Target sequence: MTHAQEFGRWGEDKATNFLARLGYEILERNWRGAEGEIDILARHENEMVVVEVKTRAEPVDGDEYIRDAQAHRLLDAAEFWMEKRNLEAELRCDLILVIGNSENYRIKHIQDAWRGGPQEL

Starting antibody Fv: VH: QVQLVQSGAEVKKPGASVKVSCKASGYTFIRHRISWVRQAPGQGLEWMGWILPRRGATSYNQKLQGRVTMTTDTSTSTAYMELRSLRSDDTAVYYCARLPSQGKRNKAYWGQGTLVTVSS VL: DIVMTQSPDSLAVSLGERATINCKSSQSLFFDFVKKNLLTWYQQKPGQPPKLLIYWASTRASGVPDRFSGSGSGTDFTLTISSLQAEDVAVYYCQSSQINSITFGQGTKLEIK

Here is the predicted structure of the unmutated complex.
């Protein structure tokens, strides 16, 4: 495992623990759907939450959103996960930024970090 | 605006088949199941089955004894229901619908209905 | 399959009075994944498709008047119209909303007494 892979995994572990402490039920990690991979798939208050995790040593301009194409792929993957299980639920796409290192870090949780407008996805 | 627009009324003889179409608009066609529901004159609603267009998964009412086939054409956002070996008691209004999902806040959407009359 | 049984088959209620329609399922409709009872109520007038009133047993659909309410859990459910209006004359259906077991009740005809 490379240093970059270890850093990403560390950040994802921190994001997972953060969500779990907030009462999110973690359903999947690094789940591969037909068109993409979901970093964290969780359930919270009757919603399915697809979570993208970005791990950074330092803050990066433009990091606080998910691009439309990526959001569509993530939501498609979550729909596939549910379809295989005969489940339906509201979907939300969140972003977690883990900024810093193992000795000093902070977490920003941006709920509904994608803005495709009101519509049925 | 979500719309479901069905093909016109049909008159059939016993033993024939009927294929009713349902053109969808105003939403992402492949993401939502379409159900078919029929209602004989003066009778209640009977669910016939659903199809999920993305992968063609279906579920059918067992009481229709394998006489029903549901398909879609994703290039035209159209769902089809074919009922074979028609009998006089298949005379009904046939609806396509997007029924409320298990876990989503949404509305139901119904087509206008298609009268199929089976008579000698 | 889930059997949905409504009672009564028909009901006559005076304008402004309370109408109560019951629906019983042969199996629990509580769906743990979403923590909801998957029971839906429809209103149908002659020559029209059904209209959604209530989903998740008790949640009013958008645009449905406050006089309509749903209650119940598990296997026993109730639709209540608190003050009957002339336009509420219709047939009412309950429905199990589970993807693998969609079934309608037989319907309840509501008329003005």
């Amino acid at each position: 495992m490379t240093h970059a892979q270890e850093f990403g995994r560390w950040g994802e572990d921190k994001a997972t623990n953060f969500l779990a402490r907030l009462g999110y039920e973690i359903l999947e990690r690094n789940w591969r759907g037909a068109e993409g991979e979901i970093d964290i798939l969780a359930r919270h208050e009757n919603e399915m939450v697809v979570v993208e995790v970005k791990t950074r040593a330092e803050p990066v301009d433009g990091d606080e959103y998910i691009r439309d194409a990526q959001a569509h792929r993530l939501l498609d993957a979550a729909e596939f996960w549910m379809e295989k299980r005969n489940l339906e639920a509201e979907l939300r796409c969140d972003l977690i930024l883990v900024i810093g290192n193992s000795e000093n870090y902070r977490i920003k949780h941006i709920q509904d970090a994608w803005r495709g407008g009101p519509q049925e996805l | 605006q979500v719309q479901l627009v069905q093909s016109g009324a049909e008159v059939k003889k016993p033993g024939a088949s009927v294929k009713v179409s349902c053109k969808a608009s105003g939403y992402t066609f492949i993401r939502h199941r379409i159900s078919w529901v029929r209602q004989a004159p003066g009778q209640g609603l009977e669910w016939m089955g659903w199809i999920l267009p993305r992968r063609g998964a279906t579920s059918y009412n067992q009481k229709l004894q394998g006489r029903v086939t549901m398909t879609t054409d994703t290039s035209t956002s159209t769902a089809y229901m074919e009922l074979r070996s028609l009998r006089s008691d298949d005379t009904a209004v046939y609806y396509c619908a997007r029924l409320p999902s298990q876990g989503k806040r949404n509305k139901a959407y119904w087509g206008q209905g298609t009268l199929v009359t089976v008579s000698s | 399959d889930i059997v949905m049984t409504q009672s009564p088959d028909s009901l006559a209620v005076s304008l402004g009075e309370r109408a109560t329609i019951n629906c019983k399922s042969s199996q629990s409709l509580f769906f743990d994944f979403v923590k909801k009872n998957l029971l839906t109520w429809y209103q149908q007038k002659p020559g029209q498709p059904p209209k959604l009133l209530i989903y998740w047993a008790s949640t009013r659909a958008s645009g449905v008047p406050d006089r309509f309410s749903g209650s119940g859990s598990g296997t026993d459910f109730t639709l209540t119209i608190s003050s009957l209006q002339a336009e509420d004359v219709a047939v009412y259906y309950c429905q199990s909303s589970q993807i693998n077991s969609i079934t309608f009740g037989q319907g309840t005809k509501l008329e003005i007494k």

The target is the UPF0102 protein HZ996_01660 from Flavobacteriales. Numbering runs sequentially along each chain. Antibody residues are labelled heavy or light, and unlabelled residues are the target's.

At the starting site, heavy-chain arginines form salt bridges with Asp76, Glu83, Glu88 and Glu120. CDR-H3 follows the loop from Glu88 to Glu90, while the light chain meets Arg43, Met48, Asn86 and Leu87. All structures and outcomes here are computed, with no experimental confirmation.

## Candidate 1

Problem: With light Phe33 to Val, is the antibody predicted to become less sticky toward the target?

Solution: Yes, less sticky. This CDR-L1 phenylalanine rests against Arg43, Met48 and Leu87, and its backbone hydrogen-bonds to Arg43. The variant cannot be placed reliably, but valine may fill that space poorly in the starting arrangement.

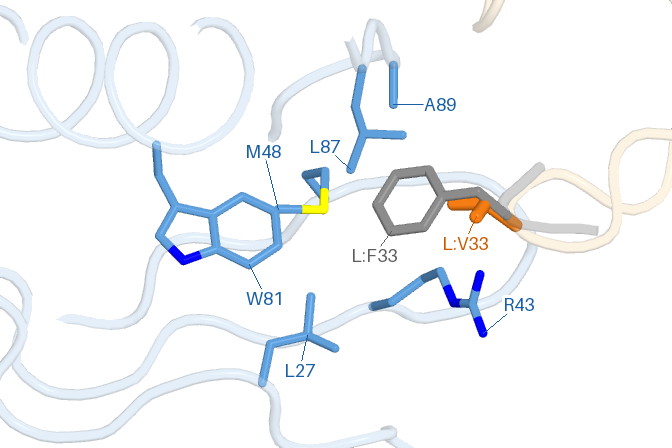
Light Phe33 to Val, overlaid on the earlier pose, with the old side chain gray, the new one orange, and target residues including Arg43, Met48 and Leu87 blue. Throughout, dashed lines are the polar contacts of just the one model drawn; some don't hold up in repeat predictions, and the text doesn't count them.

## Candidate 2

Problem: What do heavy Lys104 to Ser and heavy Arg105 to Asp do to affinity?

Solution: They lower predicted affinity. In CDR-H3, heavy Lys104 lies against Ala89 and Glu90, and the heavy Arg105 backbone bonds to Glu90. Removing positive charge beside an acidic loop could hurt, but the new pose is uncertain and neither mutation is isolated.

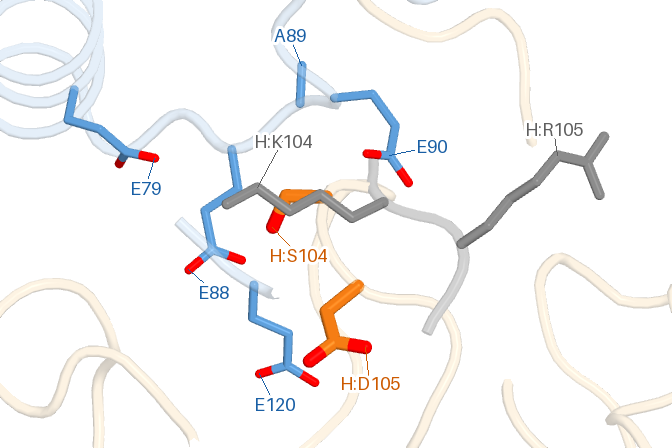
Heavy Lys104 to Ser and Arg105 to Asp, overlaid on the earlier pose near Ala89 and Glu90.

## Candidate 3

Problem: What's the binding outcome of heavy Gly103 to Asn with light Lys35 to Gln?

Solution: A predicted reduction. Heavy Gly103 pairs backbone to backbone with Glu88, while light Lys35 sits near the like-charged Arg43. No dependable pose emerges. Perhaps losing glycine's flexibility costs more than easing that repulsion gains.

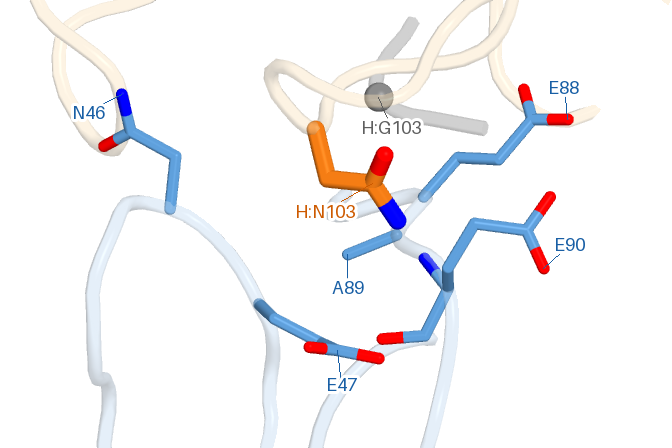
Heavy Gly103 to Asn, with Glu88, Ala89 and Glu90.

## Candidate 4

Problem: Do heavy Arg31 to Met and light Phe33 to Asp make the antibody less sticky?

Solution: Yes, the modelled grip weakens. Heavy Arg31, in CDR-H1, forms a salt bridge with Asp76 and touches Leu121. Methionine cannot keep that bridge, and aspartate probably suits the greasy Met48 and Leu87 poorly. The variant's own contacts are unresolved.

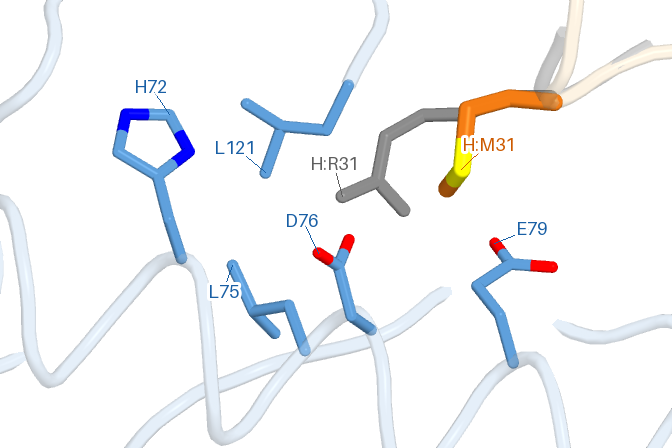
Heavy Arg31 to Met, overlaid on the earlier pose near Asp76 and Leu121.

## Candidate 5

Problem: What does heavy Arg31 to Gly alone do to affinity?

Solution: It lowers computed affinity. Glycine has no side chain to reach Asp76 or Leu121, a likely cause, though there is no trustworthy pose to check.

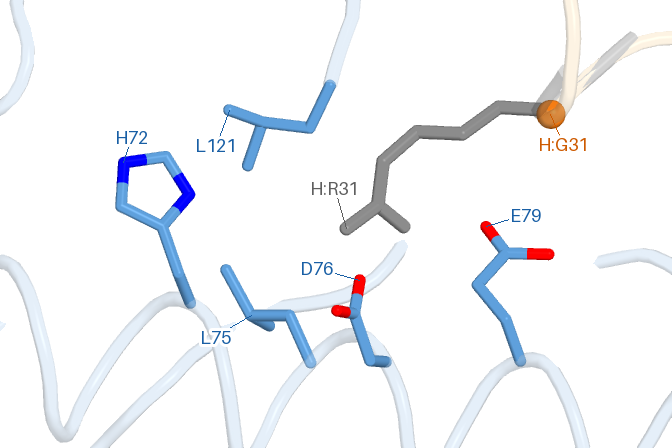
Heavy Arg31 to Gly, overlaid on the earlier pose near Asp76 and Leu121.

## Candidate 6

Problem: How does binding fare with heavy Arg31 to Tyr?

Solution: It is predicted to fall. Tyrosine offers bulk without charge, and placement is again uncertain. Together with glycine and methionine, this suggests that the starting pose relies on the Asp76 salt bridge. The start remains the running best.

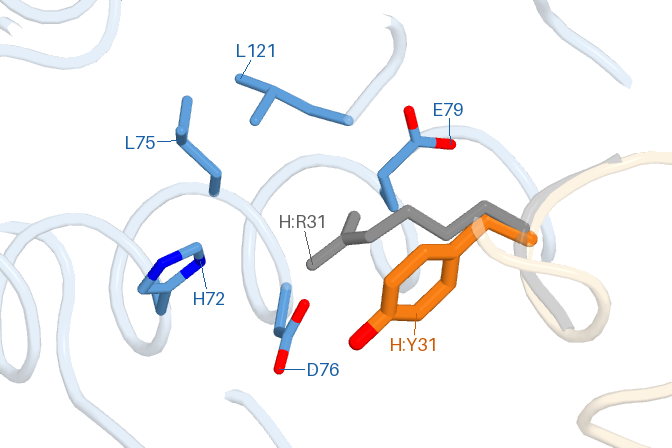
Heavy Arg31 to Tyr, overlaid on the earlier pose near His72, Asp76 and Leu121.

## Candidate 7

Problem: With light Phe31 to Asn and light Phe33 to Val, does the antibody become less sticky?

Solution: No, it is predicted to be far stickier, and becomes the running best. Where light Phe31 leaned on Leu87, asparagine hydrogen-bonds to the Arg85 backbone. Light Val33 nestles among Met48, Trp81, Arg85 and Leu87. The pose shifts: heavy Arg33 gains a salt bridge to Glu83, while heavy Gly103 loses its bond to Glu88.

The same valine loses on its own, so either asparagine drives the gain or the two smaller side chains together let CDR-L1 settle differently.

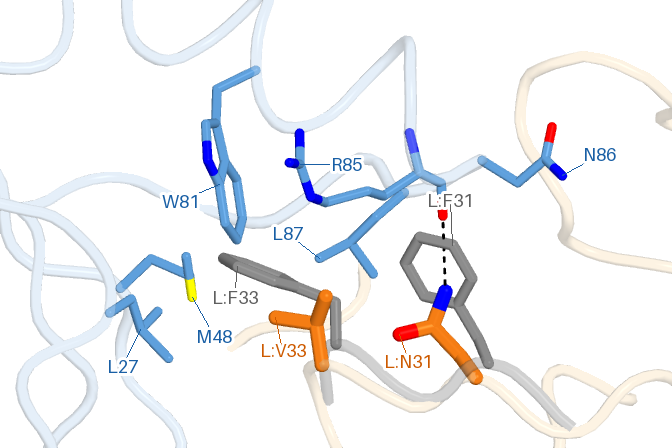
Light Phe31 to Asn and Phe33 to Val near Trp81, Arg85 and Leu87, with the old antibody overlaid on the new pose.

## Candidate 8

Problem: What does heavy Arg105 to Asp do to the running best's affinity?

Solution: It raises predicted affinity and is carried forward. In the shifted pose, the arginine touches Leu121 and bonds to its backbone. Aspartate instead uses its own backbone to bond to Glu90, despite their like charges. Heavy Ser101 also gains a hydrogen bond to Glu90, and heavy Arg33 one to Glu88.

Better seating of the loop may outweigh the repulsion. Candidate 2's loss could therefore reflect its serine or the earlier pose.

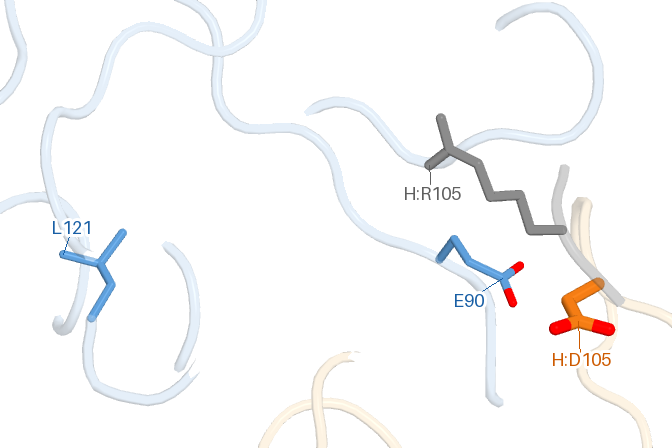
Heavy Arg105 to Asp, with Glu90 and Leu121.

## Candidate 9

Problem: What's the binding outcome of heavy Arg54 to Asp with light Asn100 to Tyr?

Solution: A large predicted reduction. Heavy Arg54, in CDR-H2, forms salt bridges with Asp76 and Glu79 and hydrogen-bonds to His72. Light Asn100, in CDR-L3, bonds to Asn86 and the Glu83 backbone. Aspartate plausibly repels the acids and tyrosine may crowd those bonds, but no reliable pose results, and either could be responsible.

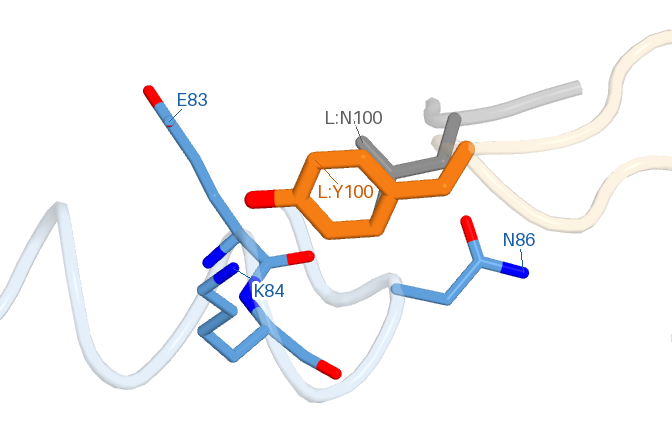
Light Asn100 to Tyr, with Glu83, Lys84 and Asn86.

## Candidate 10

Problem: Is the antibody less sticky with heavy Arg31 to Tyr and heavy Gln102 to Arg?

Solution: Yes, far less in the prediction. Heavy Arg31 only grazes the target by now, and tyrosine adds contacts, including His72 and Trp114. Heavy Gln102, however, lies against Leu87 and pairs with the Glu88 backbone, whereas arginine merely brushes Glu90. Heavy Arg33 and heavy Ser101 also lose hydrogen bonds to this loop. Its release may explain the drop, though the two mutations are not separated.

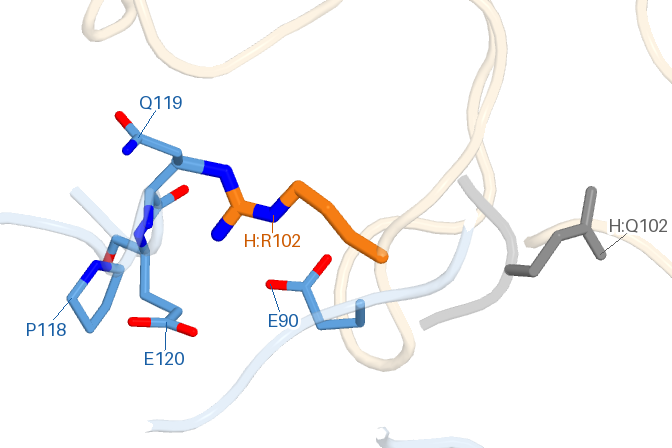
Heavy Gln102 to Arg near Glu90 and Glu120, with the old antibody overlaid on the new pose.

## Candidate 11

Problem: What do heavy Arg54 to Leu and light Val33 to Gln do to affinity?

Solution: They lower modelled affinity sharply. Leucine keeps contact with Leu75 but forfeits both salt bridges and the His72 bond. Glutamine retains Trp81 and Arg85 and gains a backbone bond to Arg43, but leaves Leu87. Neighbouring arginines find new acidic partners, apparently without compensating. Either mutation may contribute.

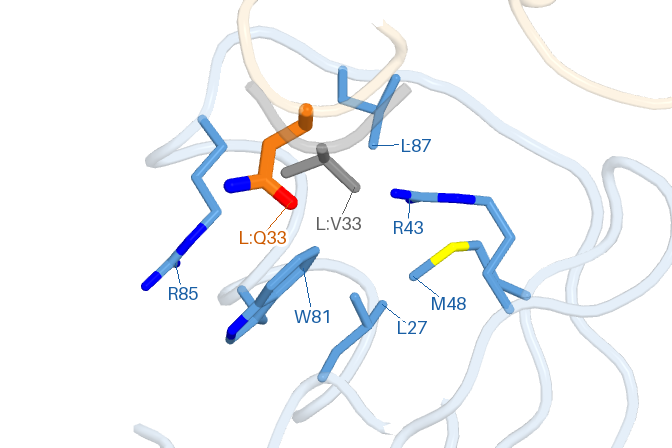
Light Val33 to Gln, with Arg43, Trp81, Arg85 and Leu87.

## Candidate 12

Problem: How does binding respond to heavy Leu52 to His?

Solution: No meaningful shift is predicted, so the running best stands. This CDR-H2 leucine rests on Glu79, which histidine hardly reaches. New salt bridges from heavy Arg31 and heavy Arg54 to Glu120 may offset the packing lost here and elsewhere.

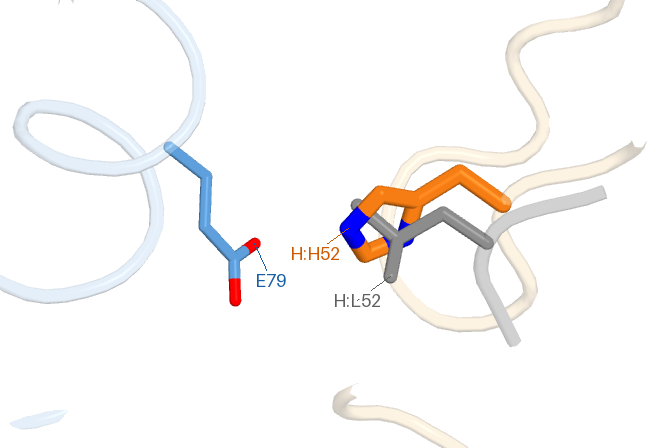
Heavy Leu52 to His, with Glu79.

## Candidate 13

Problem: With heavy Ile30 to Val, does the antibody become less sticky?

Solution: No, it is expected to be about equally sticky, and the mutation is not kept. Isoleucine lies against Gln119 and Glu120, while the shorter valine just skims Glu120 and Leu121. Packing on the target's tail seems to matter little.

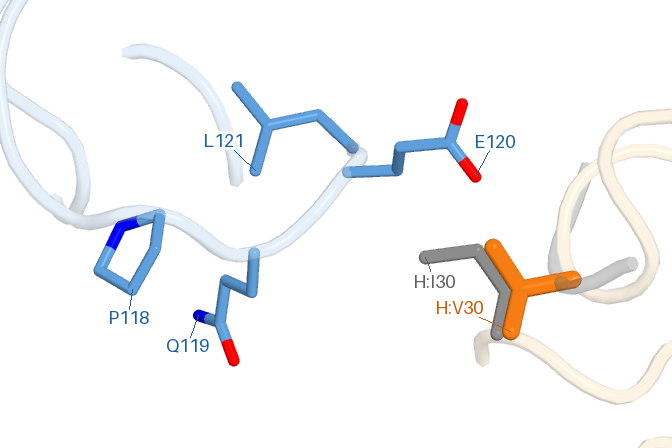
Heavy Ile30 to Val, with Gln119, Glu120 and Leu121.

## Candidate 14

Problem: What do heavy Thr28 to Pro and heavy Arg31 to Lys do to affinity?

Solution: They leave predicted affinity essentially unchanged, and neither is kept. Both CDR-H1 positions make only glancing contacts before and after. Heavy Arg54 loses its His72 hydrogen bond, suggesting that this bond is dispensable.

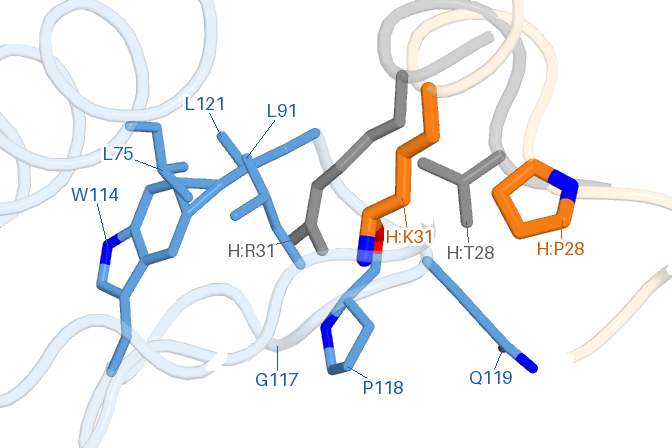
Heavy Thr28 to Pro and Arg31 to Lys, with Leu75, Trp114, Gln119 and Leu121.

## What the target wants

Candidate 8 is the overall best, predicted to bind far better than the start. It carries light Phe31 to Asn, light Phe33 to Val and heavy Arg105 to Asp.

Its sequence: VH: QVQLVQSGAEVKKPGASVKVSCKASGYTFIRHRISWVRQAPGQGLEWMGWILPRRGATSYNQKLQGRVTMTTDTSTSTAYMELRSLRSDDTAVYYCARLPSQGKDNKAYWGQGTLVTVSS VL: DIVMTQSPDSLAVSLGERATINCKSSQSLFNDVVKKNLLTWYQQKPGQPPKLLIYWASTRASGVPDRFSGSGSGTDFTLTISSLQAEDVAVYYCQSSQINSITFGQGTKLEIK

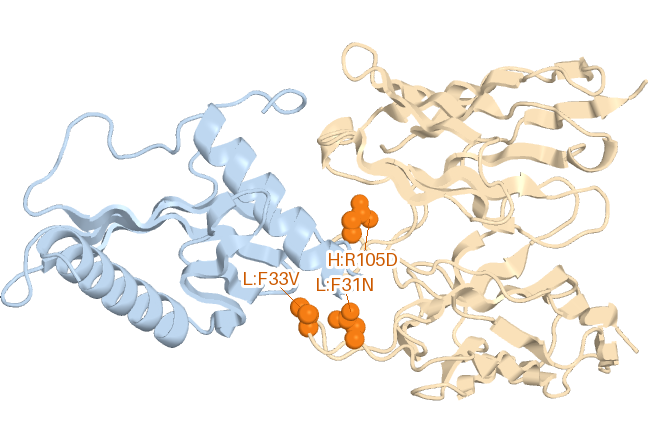
The final complex, with the target pale blue, the antibody pale orange and the mutated side chains as orange spheres.

The predictions favor arginines at heavy 33, 54 and 55, facing the acidic Asp76, Glu79, Glu83 and Glu88. Along the loop from Asn86 to Glu90, they favor hydrogen bonding, much of it through backbones, from light Asn100 and heavy Ser101, Gln102, Lys104 and Asp105. That aspartate shows that charge alone is an incomplete guide. In CDR-L1, they favor a small polar residue at light 31 paired with a compact hydrophobic one at light 33, against Trp81 and Leu87.

Heavy 28, 30, 31 and 52 appear to tolerate modest changes in the final pose. The predictions argue against shrinking light Phe33 alone. They also caution, on evidence from paired mutations only, against removing the positive charge at heavy 54 or 104 and enlarging heavy Gln102, heavy Gly103 or light Asn100.